# Designing a minibinder against a DUF5666 protein

The target is a DUF5666 domain-containing protein from unclassified Acidobacteriota, possibly just one domain of it: MRSVSTIAVFIAATTAFAAEMPRQLLERISSGTVSESTLLRVIVHPVIRTSGQIFSGTVLKIEHRNSDSSSSLATTRILFRVDAAIRNVRRGQMLEVNEWAGLWQSGERYRAGERVLLFLYPPSKLGLTSPVGNRAGRFPVDRVGRVLIKDPANGRFQPVGIRRAIAAIRQAERE

The starting design is a 77-residue minibinder: EEEEEEEEEEEWNFRQIEKLVKFVEEQLKGGLDPTDRELFLDFLDSLDEELKKSRREKIRKRFQAIFDRLREKILDQ

In silico complex, binder last:
Amino acid sequence: MRSVSTIAVFIAATTAFAAEMPRQLLERISSGTVSESTLLRVIVHPVIRTSGQIFSGTVLKIEHRNSDSSSSLATTRILFRVDAAIRNVRRGQMLEVNEWAGLWQSGERYRAGERVLLFLYPPSKLGLTSPVGNRAGRFPVDRVGRVLIKDPANGRFQPVGIRRAIAAIRQAERE
Amino acid sequence: EEEEEEEEEEEWNFRQIEKLVKFVEEQLKGGLDPTDRELFLDFLDSLDEELKKSRREKIRKRFQAIFDRLREKILDQ
């Protein structure tokens, strides 16, 4: 509760791709003159081009795997059920994500039953992926499937219905 | 003492970091595809955040230099 609102402000302000008028947009978002779906569209814009798989999903299982050689990395394996398919996945798919274990150690953790919207790097030759830009490519999703966008000014979450979230993401893809 | 538990946890984290650094340097010998390049840069950003939490200044400076040099190698590829 106490640390969440402060961190989100820094993320919105520091994206490498959004140099044009970021402060004005943040001020409009903070004042409540920008819709929640527009907020989502702007926030995901920096991660869209780099993303391979985009989906809203539910964490089914988490497995921690140690490295058994110096030529491999320890991983956290997360199994998702795809609840809403947006890019390069299918609804209902059981998707396995292998992350470097260090992300778990740094606090980038999942819990079984948790719902998230993820913008993942495309599958790599190393078999690893993770949210693009770390926290920039990951959003909480509530029990009814709405994407939760943290308002950078007040730390409150703004819900975006899944259909509107998909439309916003599609719009960001065209820009 | 509570400090011993914190030192063991911090030492365990540094082993993970050293393994990552060695792994990435090995992958660089064969060249990184664009996805792996971006992925490792994000891992280094996560490591930068974790390193700020360490109370050991010599370790912070040592690993910061290692991360900065590795980042340069990835970007120069």

The site on the target includes a strand bearing Trp100, the helical stretch Ala101 to Ser106, and loops around Leu73 and from Tyr121 to Asn134. The binder meets it with helices 1 and 2. All structures and binding outcomes here are computed predictions, with no affinity measurements behind them. Each design modifies the running best and is compared with it.

## 1. Asp33→Met

Asp33→Met makes the binder far less likely to bind, by the model. Asp33, in the loop before helix 2, only grazes the target's Lys125, and the variant has no reliable placement. So faint a contact does not explain the loss, though aspartate may help shape the loop.

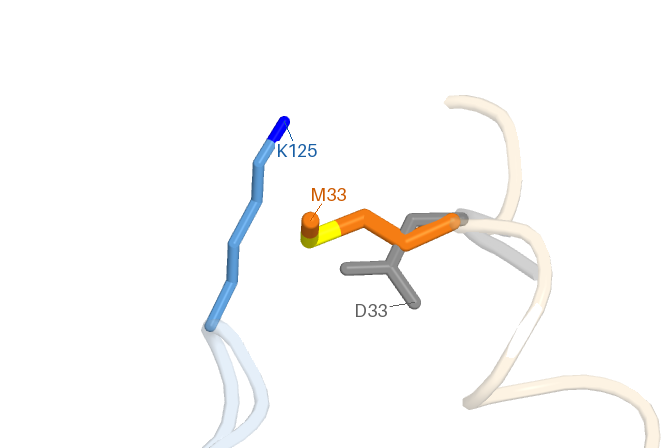
Asp33→Met near the target's Lys125, overlaid on the earlier pose, with the old side chain gray, the new one orange and target residues blue. Each close-up shows one of several predicted models, with close polar atoms joined by dashes; the text goes by what most predictions agree on, which may be fewer bonds.

## 2. Gln27→Asp / Glu38→Asp / Phe40→Gln

Gln27→Asp / Glu38→Asp / Phe40→Gln brings a large predicted loss. Gln27 in helix 1 and Phe40 in helix 2 both lean on the target's Leu126, while Glu38 meets its Tyr121. The model cannot place the variant confidently. Shorter or more polar side chains may cover these hydrophobic groups poorly, but no single replacement can be blamed.

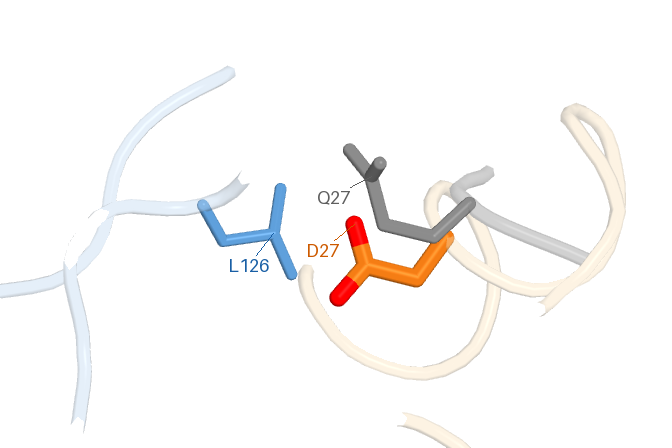
Gln27→Asp beside the target's Leu126, overlaid on the earlier pose.

## 3. Thr35→Val

Thr35→Val is predicted to be tolerated. Early in helix 2, threonine touches the target's Pro122 and Ser124. The similarly shaped valine keeps only Pro122, and the binder's Gln27 slips off Leu126. The hydroxyl appears dispensable, but with nothing gained, the starting design remains the running best.

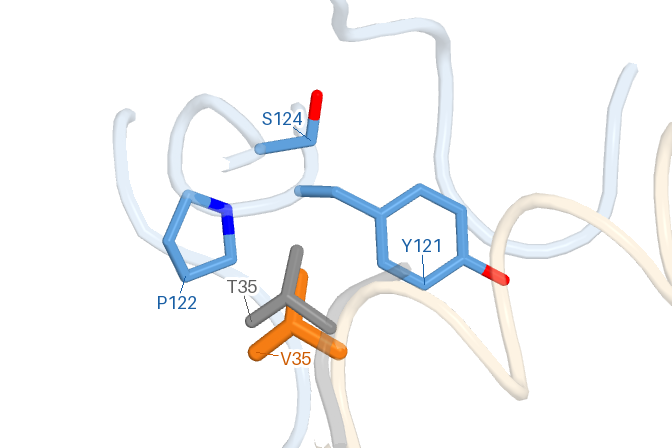
Thr35→Val with the target's Tyr121, Pro122 and Ser124.

## 4. Phe23→Leu / Thr35→Val / Phe40→His / Asp45→Gly

With Phe23→Leu / Thr35→Val / Phe40→His / Asp45→Gly, predicted binding is much weaker. Phe23 in helix 1 spans the target's Ser71, Ser72, Leu73 and Leu126, Phe40 also covers Leu126, and Asp45 merely brushes Asn134. No dependable pose emerges. Since Val35 is tolerated alone, likelier causes are reduced hydrophobic cover or a glycine that loosens helix 2.

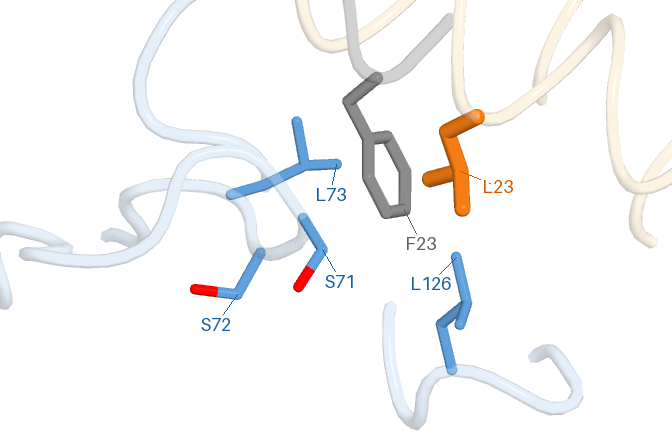
Phe23→Leu with the target's Ser71, Ser72, Leu73 and Leu126.

## 5. Leu20→Tyr / Phe23→Met / Glu38→Ile / Asp42→Phe

Leu20→Tyr / Phe23→Met / Glu38→Ile / Asp42→Phe is predicted to be severely damaging. In helix 2, Asp42 hydrogen-bonds to the target's Tyr121 and Gly133 backbone, which a phenylalanine side chain cannot do. The other replacements reshape surfaces facing the target's Leu73, Trp100, Tyr121 and Leu126. The variant's placement is uncertain, so the lost bonds are only one possible cause.

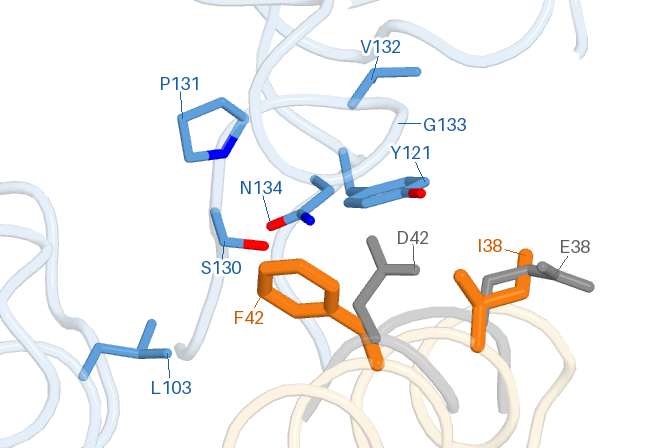
Asp42→Phe / Glu38→Ile with the target's Leu103, Tyr121 and Ser130 to Asn134.

## 6. Ser46→Val

Ser46→Val gives a predicted gain. This helix 2 position gives up a hydrogen bond to the target's Ser106 and instead nestles against its Trp100 and Leu103. The binder's Asp42 also adds contact with Asn134. Covering nonpolar surface appears to be worth more here than the serine's bond. This design becomes the running best.

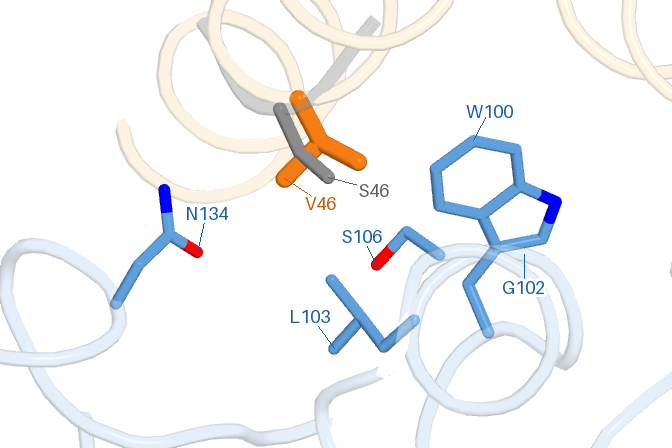
Ser46→Val with the target's Trp100, Gly102, Leu103, Ser106 and Asn134.

## 7. Leu39→Ile / Phe40→Val / Asp42→Tyr / Lys53→Arg

After Leu39→Ile / Phe40→Val / Asp42→Tyr / Lys53→Arg, all in helix 2, predicted binding is weaker. Ile39 keeps the target's Tyr121 but loses Leu128 and Thr129, and Val40 hardly reaches Leu126. Tyr42 touches the target's Leu103, Ser130 and Asn134 but makes none of Asp42's hydrogen bonds. Position 53 contributes little either way. New bonds from the binder's Asp36 to the backbone of Lys125 and Leu126 apparently do not compensate.

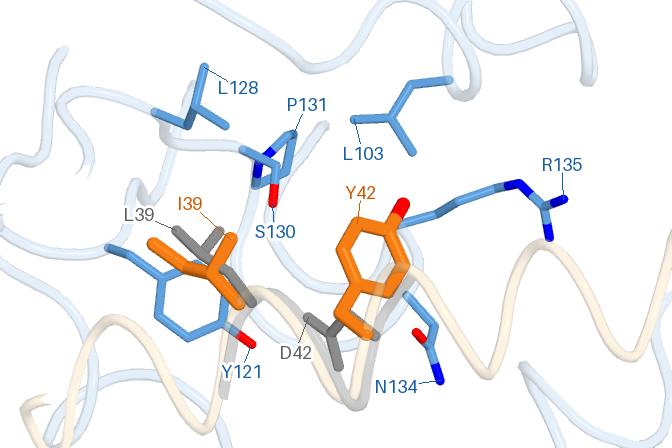
Asp42→Tyr / Leu39→Ile amid target residues including Leu103, Tyr121, Leu128, Ser130 and Asn134.

## 8. Asp33→Gln / Thr35→Val / Phe43→Tyr / Leu47→Tyr

Asp33→Gln / Thr35→Val / Phe43→Tyr / Leu47→Tyr is less likely to bind, by the model. In the running best, Asp33 hydrogen-bonds to the target's Lys125 backbone, and glutamine loses that bond. Val35 shifts from the target's Ser124 to Tyr121 and Pro122. In helix 2, Tyr43 retains Trp100 and Leu103, while Tyr47 retains Trp100 and adds a bond to the Gly102 backbone. The loop change or crowding by the tyrosines could outweigh that addition.

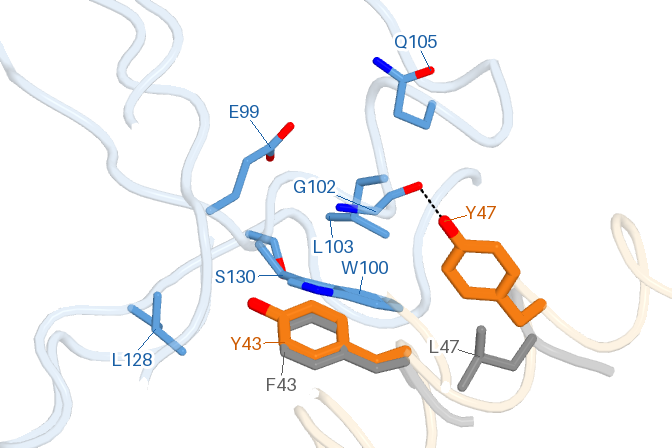
Phe43→Tyr / Leu47→Tyr amid target residues including Trp100, Gly102 and Leu103.

## 9. Asn13→Phe / Phe43→Trp / Val46→Ala / Glu50→Arg

Asn13→Phe / Phe43→Trp / Val46→Ala / Glu50→Arg is predicted to be advantageous. Asn13 in helix 1 has no lasting contact, whereas phenylalanine lies across the target's Gly102, Gln105 and Ser106. Trp43 keeps Trp100 and Leu103, reaches Leu128 and hydrogen-bonds to Ser130, as its larger ring and NH group allow. Ala46 largely withdraws from the target, perhaps making room for that ring, and Arg50 meets Ser106 as glutamate did.

Some contacts disappear, including Asp33's bond to the target's Lys125. All four replacements enter the running best, their individual shares unresolved.

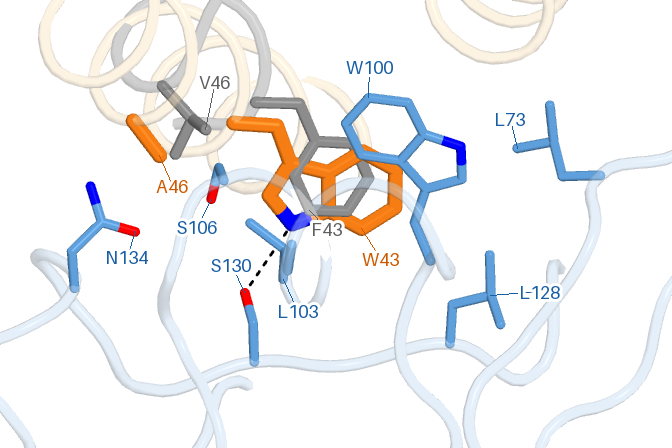
Phe43→Trp / Val46→Ala amid target residues including Trp100, Leu103, Leu128 and Ser130.

## 10. Gln16→Val / Leu20→Gln / Phe23→Tyr / Leu39→Met

A predicted loss follows Gln16→Val / Leu20→Gln / Phe23→Tyr / Leu39→Met. Position 16 stays marginal. Gln20 hydrogen-bonds to the target's Trp100 but abandons Leu73, Tyr23 loses Leu126, and Met39 swaps Ser130 for Leu128. Elsewhere, the binder's Phe13 leaves Gly102 and its Lys19 loses a bond to Ser69. Poorer hydrophobic contact along helix 1 is a plausible cause.

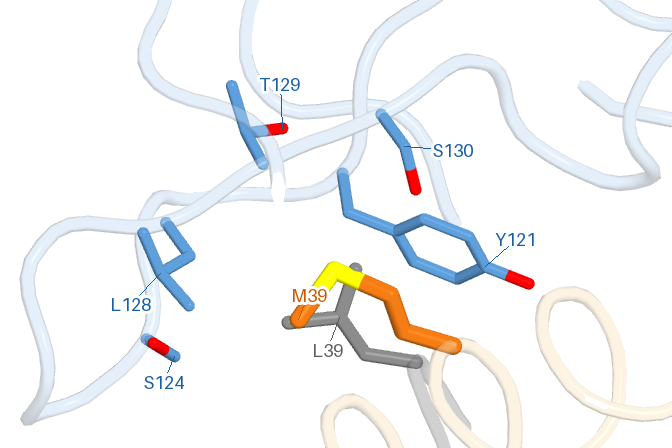
Leu39→Met with the target's Tyr121, Ser124, Leu128, Thr129 and Ser130.

## 11. Phe13→Ala

Phe13→Ala weakens predicted binding. Alanine keeps none of the ring's contacts with the target's Gly102, Gln105 and Ser106, and the binder's Lys19 loses its bond to the Ser69 backbone. This lone replacement shows that Phe13 contributes in the model, probably by covering helical surface that a methyl group cannot reach.

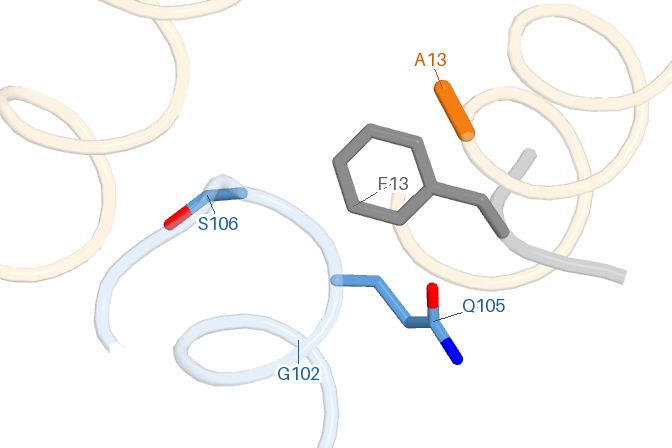
Phe13→Ala with the target's Gly102, Gln105 and Ser106.

## 12. Lys19→Asn / Glu38→Phe / Leu47→Ala

Lys19→Asn / Glu38→Phe / Leu47→Ala makes binding more likely, by the model. In helix 1, Lys19 bonds to the backbone of the target's Ser69 and Ser72. Asparagine, whose amide both donates and accepts hydrogen bonds, keeps Ser72, bonds to Ser67 and the Ala74 backbone, and touches Leu73. Phe38 adds the target's Thr50 to its Tyr121 contact, and Ala47 still meets Trp100.

The binder's Trp12 now reaches Ala101, and its Phe13 and Gln16 engage Trp100, perhaps because the smaller residue at 47 lets helix 1 settle closer. The three replacements pass together into the running best.

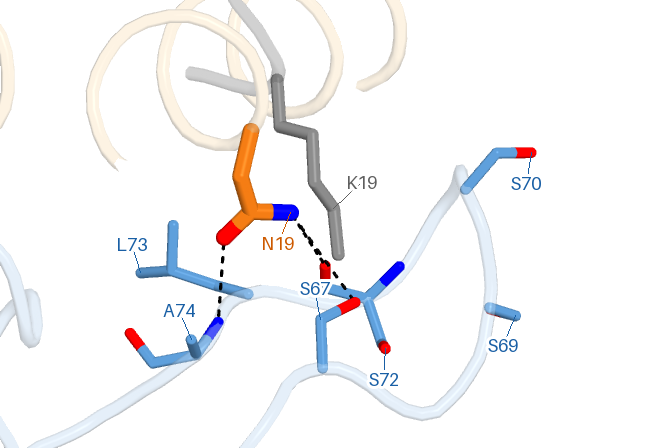
Lys19→Asn with the target's Ser67, Ser69, Ser70, Ser72, Leu73 and Ala74.

## 13. Phe13→Leu / Gln16→Leu / Phe38→Gln / Glu49→Asp

Phe13→Leu / Gln16→Leu / Phe38→Gln / Glu49→Asp leaves predicted binding about unchanged. Leu13 retains only the target's Gln105, but Leu16 spreads onto Ala101 and Gln105 while keeping its backbone bond to Trp100. Gln38 loses the target's Thr50, and the shorter Asp49 loses a salt bridge to Arg135. Leu16 may offset these losses, or the lost contacts may matter little. The running best stands.

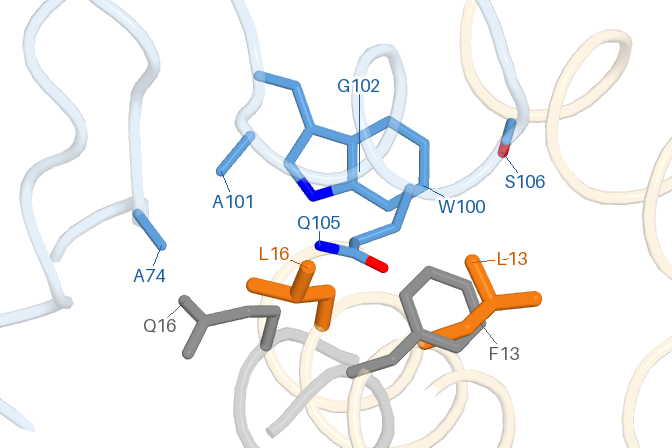
Gln16→Leu / Phe13→Leu with the target's Ala74, Trp100, Ala101, Gly102, Gln105 and Ser106.

## 14. Phe23→Tyr

Phe23→Tyr is predicted to be neutral and is not carried forward. The ring loses the target's Ser71 but still rests against Ser72, Leu73, Leu126 and Leu128. A few contacts elsewhere lapse, including the bond from the binder's Asp36 to Ser124. Either aromatic seems to serve, suggesting that Tyr23 alone does not account for the loss in design 10.

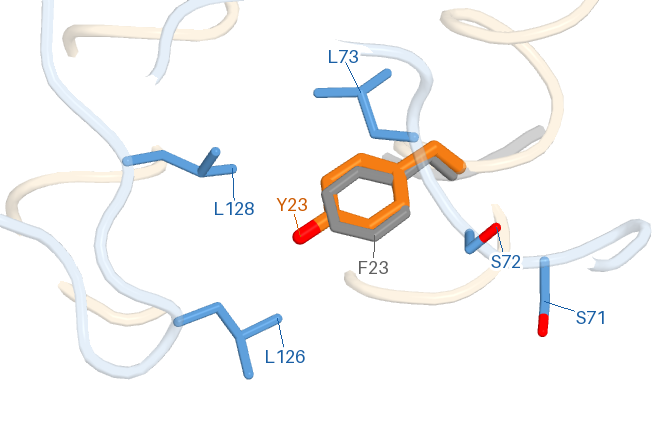
Phe23→Tyr with the target's Ser71, Ser72, Leu73, Leu126 and Leu128.

## 15. Ala47→Leu / Glu49→Arg / Arg50→Asn

For Ala47→Leu / Glu49→Arg / Arg50→Asn, predicted binding is weaker. Arg49 trades a salt bridge with the target's Arg135 for one with Glu108. Asn50 bonds to the Ser106 backbone but loses Gln105. Leu47 still touches the target's Trp100, yet the binder's Phe13 and Gln16 lose it. This reverses the pattern of design 12 and suggests, without isolating it, that bulk at 47 holds helix 1 away.

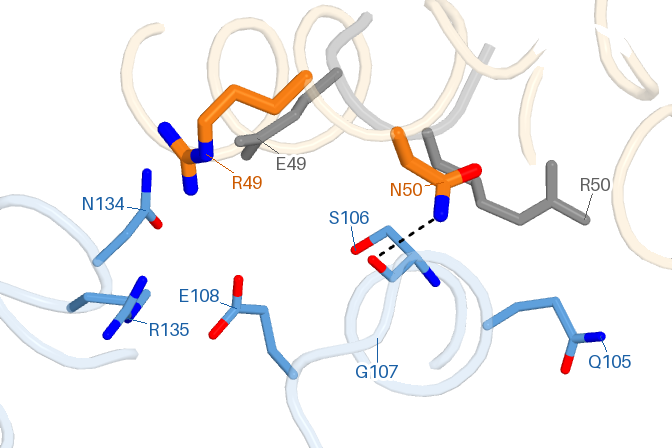
Arg50→Asn / Glu49→Arg with the target's Gln105 to Glu108, Asn134 and Arg135.

## What the predictions favor

The best overall is design 12, which has a confidently modelled interface and far stronger predicted binding than the start: EEEEEEEEEEEWFFRQIENLVKFVEEQLKGGLDPTDRFLFLDWLDAADERLKKSRREKIRKRFQAIFDRLREKILDQ

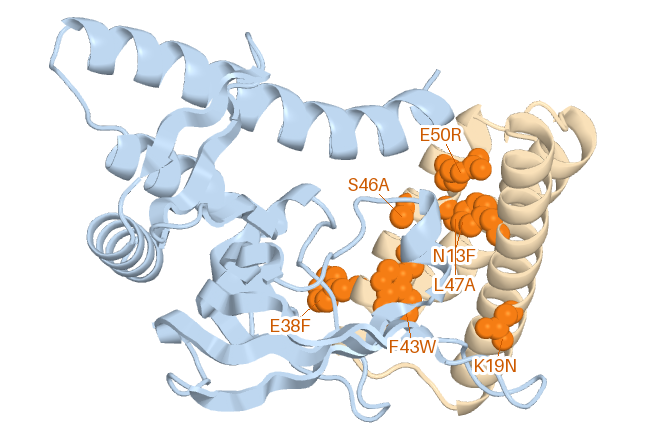
The final complex, with the target pale blue, the binder pale orange and side chains that differ from the start as orange spheres.

The predictions favor hydrophobic cover around the target's Trp100 and neighboring helix, supplied by the binder's Trp12, Phe13, Leu20 and Trp43. Alanines at 46 and 47 accompany those large rings, although valine improves on serine at 46 alongside Phe43. The target's Leu73, Leu126 and Leu128 suit an aromatic at binder position 23, while Phe38 and Leu39 cover its Tyr121.

The target's loops call for compact polar partners: Asn19 for Ser67 and the nearby backbone, Asp33 for the Lys125 backbone, and Asp42 for Tyr121 and Gly133. The binder's Arg50 adds a bond to the Gln105 backbone.

Single replacements argue against methionine at 33 and alanine at 13. Combined replacements suggest, less firmly, avoiding aromatics at 42, smaller or more polar substitutes for Phe40, a polar residue at 20, and bulk at 47 beside Trp43.